Q: What surface does this nanobody cover on its target, a TonB C-terminal domain-containing protein from Lysobacter, or possibly one domain of it?

Target: MRRACWVALLAVGMCTNAGAQEAAVGHDHGALTARYVAAVQQAILARWTRPASVVEGQRCRLEVRQLPGGAILSAQASADCEFDAAGRRSIETAVLKAQPLPYAGYEPVFSRYLILNFTARDPAP

Starting nanobody: EVQLVESGGGLVQAGESLRLSCAASGSISSDWIWGWYRQPPGKQREGVAAIWPDGDTDYAESVKGRFAISKANAKNTVYLQMNSLRPEDTAVYYCKVWRGKLSYWGQGTQVTVSS

Predicted complex (target, then binder):
């Protein structure tokens, strides 16, 4: 299996829409931040072996602390994570297996502390 | 260009303490990020601790509460105080520093913890 594709948060049903333009500063950082978070989530999902106990629609928030360059210091599912213990361990392990997390090209938007939201999705029919 | 030299490694028994030092040559400023990594035998190098420009620190879960990172800006030196050492802490320890896109590794110092 079980590499069910996690396109949950960003792929399905979301239209990116440039709202009000801040003409000067921050515009590149906003778009770059969105790409950074997506790249991190995809790197983790690529290493996630989803257990059968994690079912469609369950959500899990991960708190990740890292060094510059993407080495992981800690990865913990938040208390409100809907995955069971096996599901929580599996996605925490995926973070460790995905290191180094994306970093090159993202230096201006790097974050030492990431809060990542995942939703279990089955592949589209 | 910055060169980093680690020192303070050695052989100790479980439960003992060691203090690693990482001294930087060249010009250093307070806005640098410092980190410690370690590479256990036969394993991938892993992050251990960081000290950020604002003085905040972060630790790997496996060392939290036992290890403490600190810096002495006047000496261009970062320290890793390692207390309550365990055999699984056996590794080559490396320091690393970052400023923007630039980063520099140390050469490493061996720490061996016997049971």
């Amino acid at each position: 299996m079980r590499r069910a594709c996690w396109v949950a948060l960003l792929a399905v049903g979301m239209c990116t829409n440039a709202g009000a333009q801040e003409a000067a500063v921050g515009h590149d950082h906003g778009a770059l931040t969105a790409r950074y978070v997506a790249a991190v989530q995809q790197a983790i999902l690529a290493r996630w072996t989803r257990p059968a106990s994690v079912v469609e629609g369950q959500r899990c928030r991960l708190e990740v602390r890292q060094l510059p360059g993407g080495a992981i210091l800690s990865a913990q599912a938040s208390a409100d994570c809907e995955f069971d213990a096996a599901g929580r361990r599996s996605i925490e392990t995926a973070v460790l297996k995905a290191q180094p997390l994306p970093y090159a090209g993202y230096e201006p938007v790097f974050s030492r502390y990431l809060i990542l939201n995942f939703t279990a999705r089955d592949p589209a029919p | 260009e910055v060169q980093l030299v680690e020192s303070g490694g050695g052989l100790v028994q479980a439960g003992e303490s060691l203090r690693l030092s990482c001294a930087a040559s060249g010009s250093i400023s307070s806005d640098w990020i410092w980190g410690w990594y370690r590479q256990p035998p036969g394993k991938q190098r892993e992050g251990v601790a960081a000290i950020w420009p604002d003085g905040d620190t972060d630790y790997a879960e496996s060392v939290k509460g036992r290890f403490a990172i600190s810096k002495a800006n006047a000496k261009n030196t970062v320290y890793l105080q390692m207390n309550s050492l365990r055999p699984e802490d056996t590794a080559v320890y490396y320091c690393k520093v970052w400023r923007g896109k630039l980063s520099y590794w140390g050469q490493g110092t061996q720490v061996t913890v016997s049971s």

A: It covers a patch of strands and loops, including the target's Leu67, Pro68, Leu73, Arg65 and Arg112. Numbering is sequential along each chain, not an antibody scheme. All structures and binding effects here are computed estimates, not measurements.

Q: What does swapping the binder's Trp52 to Tyr do in CDR2?

A: It is predicted to weaken binding greatly. Trp52 rests against the target's Pro68, Phe110 and Arg112, whereas the Tyr candidate has no reliable placement. The smaller ring may cover too little.

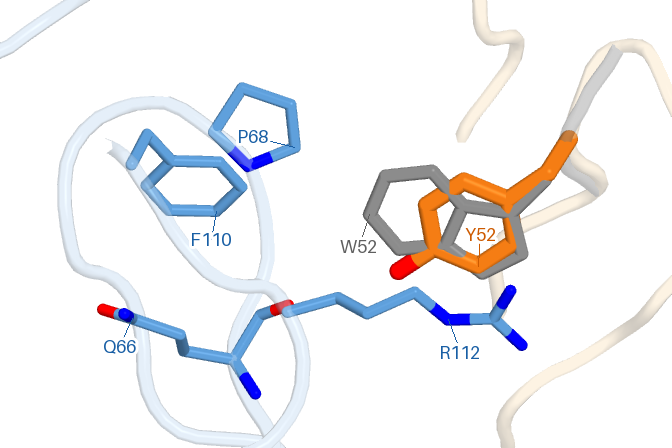
Trp52 to Tyr, overlaid on the earlier pose near Pro68, Phe110 and Arg112, with the old side chain gray, the new orange and target residues blue. Dashes in these pictures mark polar contacts in a single prediction; a bond that most other predictions lack is treated as absent in the text.

Q: And Trp52 to Gln, Asp56 to Glu and Asp58 to Tyr, all in CDR2?

A: The modelled interface deteriorates sharply. Originally both aspartates form salt bridges with the target's Arg112, and Asp58 also pairs with its Arg65. No dependable pose remains, and the blame cannot be divided.

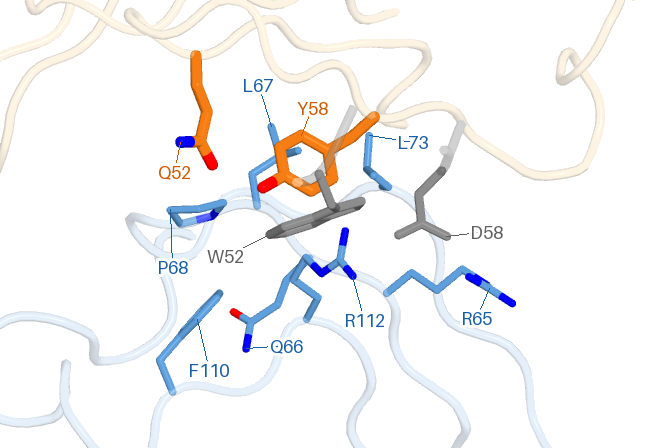
Asp58 to Tyr and Trp52 to Gln, near target Arg65, Pro68 and Arg112.

Q: What about Asp56 to Ser, with Trp98 to Arg and Gly100 to Leu in CDR3?

A: That is a large predicted loss, with the placement uncertain. The candidate gives up Asp56's charge and Trp98's ring, which lies against the target's Leu67 and Pro68 and hydrogen-bonds to that proline's backbone. Either might matter.

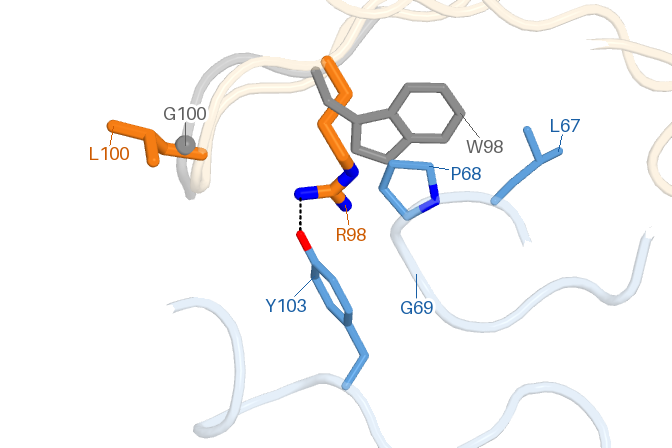
Trp98 to Arg and Gly100 to Leu, near target Leu67, Pro68 and Tyr103.

Q: How does Ile33 to Met fare in CDR1?

A: It is expected to be a much weaker binder. Ile33 sits against the target's Pro68, while Met yields no trustworthy pose. A compact, branched side chain perhaps fits better than a flexible one.

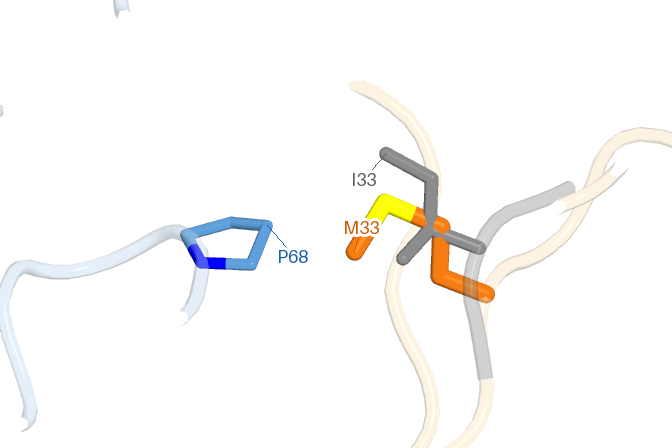
Ile33 to Met, beside target Pro68.

Q: What follows from Ala50 to Gly and Tyr59 to Leu in CDR2, plus Lys101 to Ser in CDR3?

A: The modelled interface improves, making this the running best. Positions 50 and 101 still only graze the target. Where Tyr59 brushed the target's Leu73, Leu59 makes a backbone hydrogen bond to its Arg65. The binder's Ala60 now meets Leu73, and Gly100's backbone bonds to target Tyr103. However, Trp52 leaves Pro68 and Phe110, and binder Lys64 nears the like-charged Arg65. The binder seems to resettle, with no single swap earning the credit.

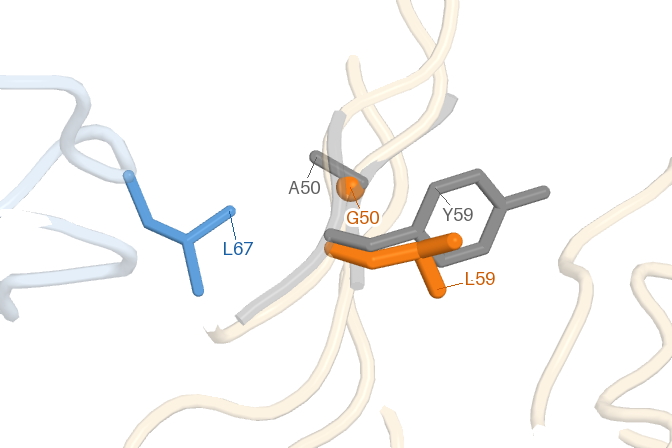
Tyr59 to Leu and Ala50 to Gly, with target Leu67.

Q: From there, what about Gly50 to Leu, Trp52 to Glu and Thr57 to Tyr?

A: This candidate is predicted to bind far worse. Leu50 reaches the target's Leu67 and Arg112, and Glu52 adds a salt bridge to Arg112, while position 57 stays peripheral. Yet the binder's Ile33 loses Pro68. The new contacts apparently cannot offset losing that packing and the tryptophan ring.

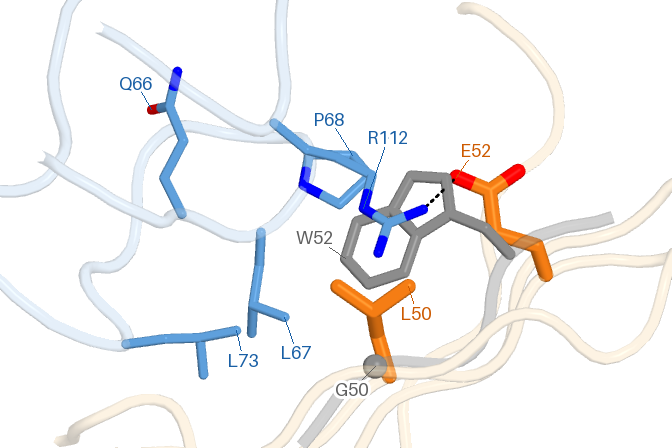
Trp52 to Glu and Gly50 to Leu, near target Leu67, Pro68 and Arg112.

Q: And Asp58 to Leu alone?

A: It is predicted to strengthen binding and becomes the running best. Asp58 lay against the target's Arg65 and Leu73, with salt bridges to Arg65 and Arg112. Leu58 trades the bridges for packing against all of these and Tyr113, while the binder's Asp54 pairs with Arg112. Arginine has a greasy stem beneath its charged tip, so this spot probably suits a hydrophobic residue.

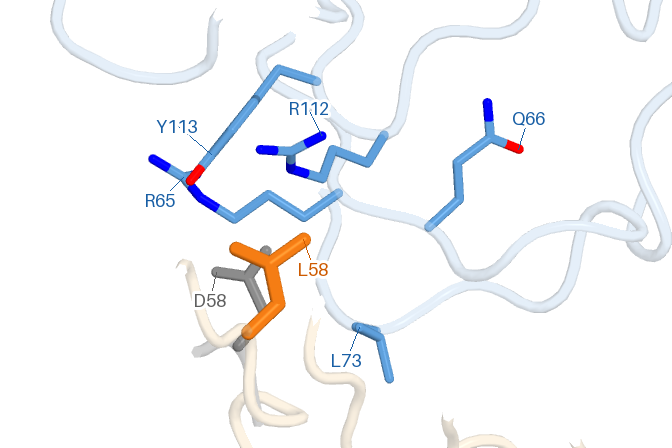
Asp58 to Leu, among target Arg65, Leu73, Arg112 and Tyr113.

Q: What happens with Trp52 to Asp?

A: Binding is predicted to weaken severely, and no convincing pose emerges. Trp52 leans on the target's Arg112, and a negative charge seems a poor substitute for a broad ring there.

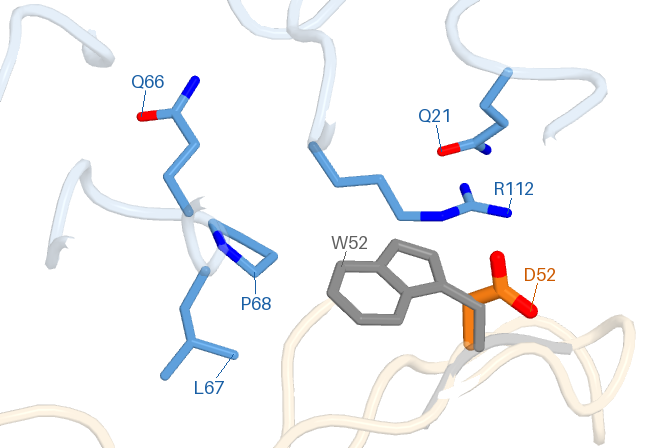
Trp52 to Asp, overlaid on the earlier pose near target Pro68 and Arg112.

Q: What about Ile33 to Trp, Leu58 to Ile and Ser101 to Met?

A: Together they bring a large predicted loss, with no reliable placement. Trp might crowd the target's Pro68, or Ile might fit Leu58's site poorly, but neither is isolated. Ser101 has little contact to lose.

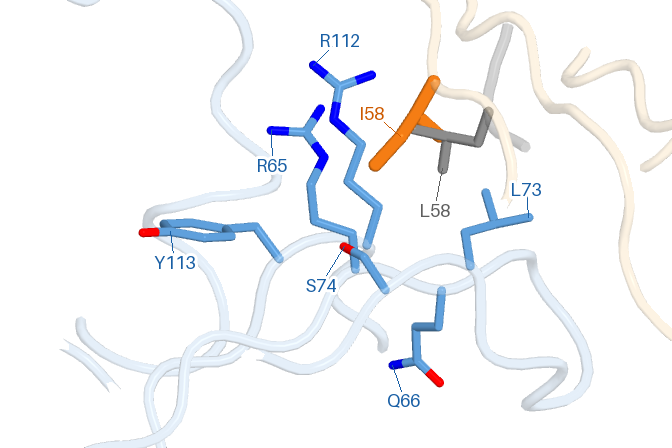
Leu58 to Ile, near target Arg65, Leu73, Arg112 and Tyr113.

Q: How do Gly50 to Asp, Asp56 to Met and Leu59 to Lys fare?

A: The candidate is expected to be a far weaker binder, its pose unresolved. Met cannot reproduce Asp56's salt bridge to the target's Arg112 or its hydrogen bond to Tyr113. New charges at 50 and 59, near target leucines, could also hurt.

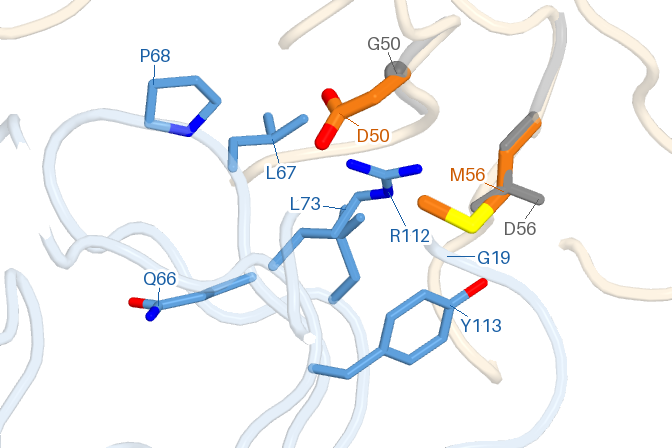
Asp56 to Met and Gly50 to Asp, overlaid on the earlier pose near target Leu67, Arg112 and Tyr113.

Q: And Asp56 to Glu, Leu59 to Ile and Gly100 to Arg?

A: Predicted binding is about unchanged, so the running best stays. Glu56 keeps the bonds to the target's Arg112 and Tyr113, suggesting either acid serves. Ile59 remains marginal, and Arg100 loses the backbone bond to target Tyr103. The binder's Tyr37 replaces Trp98 in bonding to Pro68's backbone.

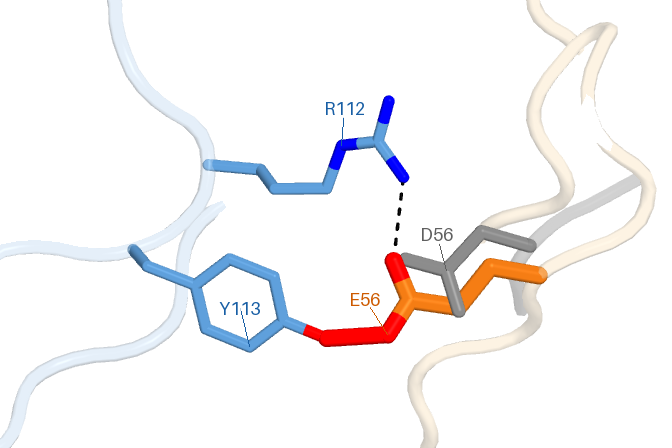
Asp56 to Glu, beside target Arg112 and Tyr113.

Q: What does Leu59 to Val do?

A: The modelled interface holds roughly level, and Leu59 is retained. Either residue only skims the target's Leu73, which probably explains the tolerance. The binder's Tyr37 gains a hydrogen bond to Pro68's backbone, without evident benefit.

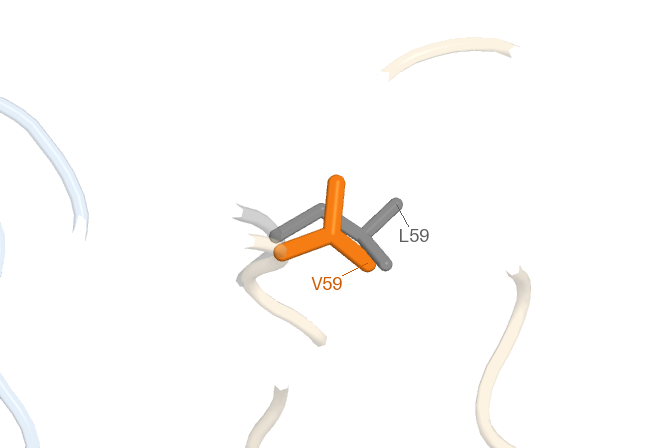
Leu59 to Val, with no target residue close enough to draw.

Q: What about Gly50 to Pro?

A: It is predicted to bind much worse, with no credible pose. Gly50's faint contact with the target's Leu67 does not explain this. Proline may distort the binder's backbone leading into CDR2.

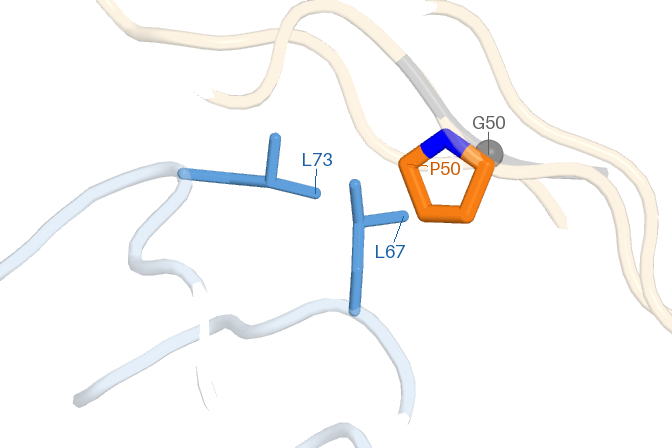
Gly50 to Pro, overlaid on the earlier pose near target Leu67 and Leu73.

Q: And Trp98 to Ile?

A: That is a predicted loss. Ile98 still touches the target's Pro68 but gives up Leu67 and the hydrogen bond, and the binder's Tyr37 loses target Ala71. New contacts from Trp52 to Leu67 and from Ser101 to target Glu107 apparently fall short. Tryptophan likely helps through both its breadth and its ring NH.

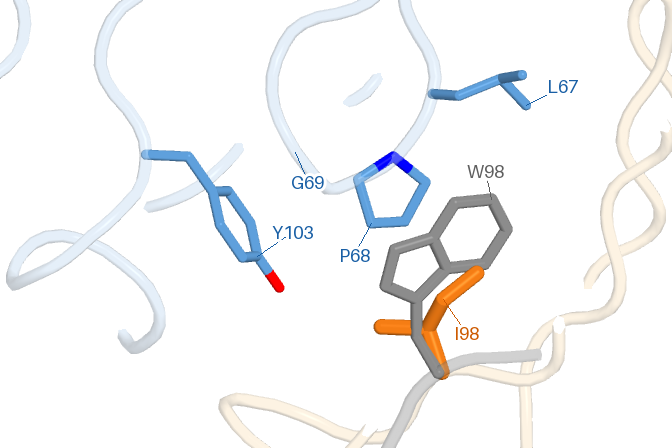
Trp98 to Ile, near target Leu67 and Pro68.

Q: How does Trp52 to Ser turn out?

A: The modelled interface deteriorates badly, leaving the placement uncertain. Ser is presumably too small to replace the ring against the target's Arg112.

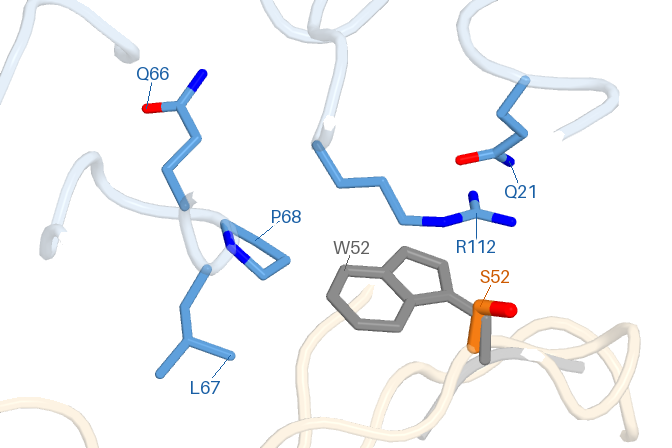
Trp52 to Ser, overlaid on the earlier pose near target Pro68 and Arg112.

Q: What about Trp52 to Tyr, Trp98 to Phe and Gly100 to Lys?

A: These are predicted to weaken binding greatly. Tyr52 keeps the target's Arg112, adds Pro68 and hydrogen-bonds to Gln66's backbone, while Lys100 preserves the backbone bond to Tyr103. Phe98, though, loses Leu67 and the bond to Pro68. Both tryptophan swaps are plausible causes, given the other results at those positions.

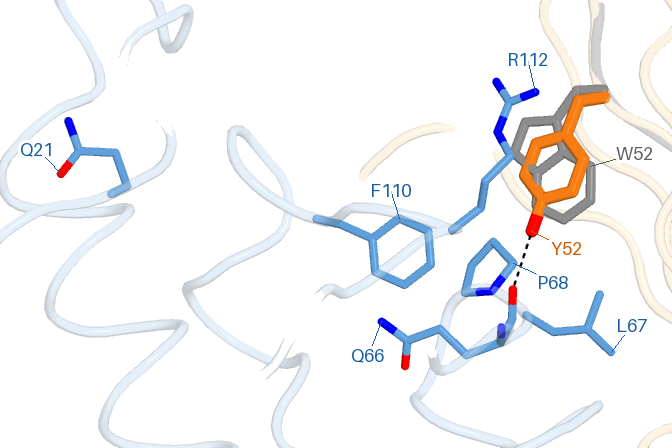
Trp52 to Tyr, near target Gln66, Pro68 and Arg112.

Q: Which design is best overall?

A: The one carrying Ala50 to Gly, Asp58 to Leu, Tyr59 to Leu and Lys101 to Ser. It is predicted to bind far better than the start, with a confidently modelled interface.

Its sequence: EVQLVESGGGLVQAGESLRLSCAASGSISSDWIWGWYRQPPGKQREGVAGIWPDGDTLLAESVKGRFAISKANAKNTVYLQMNSLRPEDTAVYYCKVWRGSLSYWGQGTQVTVSS

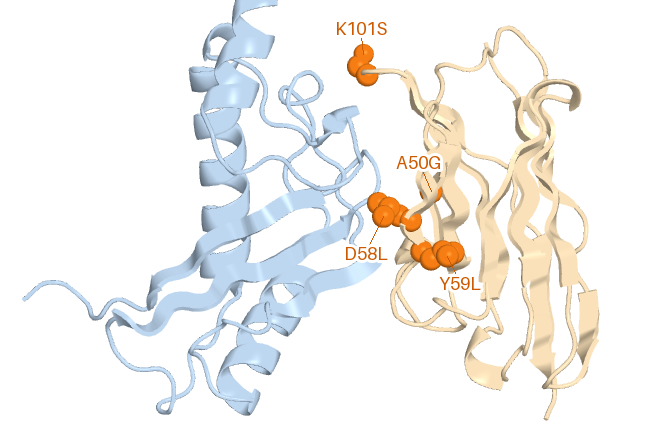
The final complex, target pale blue and binder pale orange, with changed side chains as orange spheres.

Q: What does this target want from a binder?

A: The predictions favor hydrophobic cover for the target's Leu67, Pro68 and Ala71, supplied by the binder's Ile33, Tyr37 and Trp98, with Trp98 also bonding to Pro68's backbone. Around the target's Arg112, they favor Trp52's broad ring, Asp54's charge and an acid at 56. Binder position 58 prefers Leu to Asp, packing among the target's Arg65, Leu73, Arg112 and Tyr113. The binder's Ala60 adds packing on Leu73, and the backbones of Glu61 and Gly100 bond to Leu73 and Tyr103 respectively.

Binder position 59 accepts Leu, Ile or Val, while 50 seems best kept small. The predictions argue against replacing Trp52 or Trp98, against Met at 33 and Pro at 50, and against assuming that every target arginine needs another salt bridge.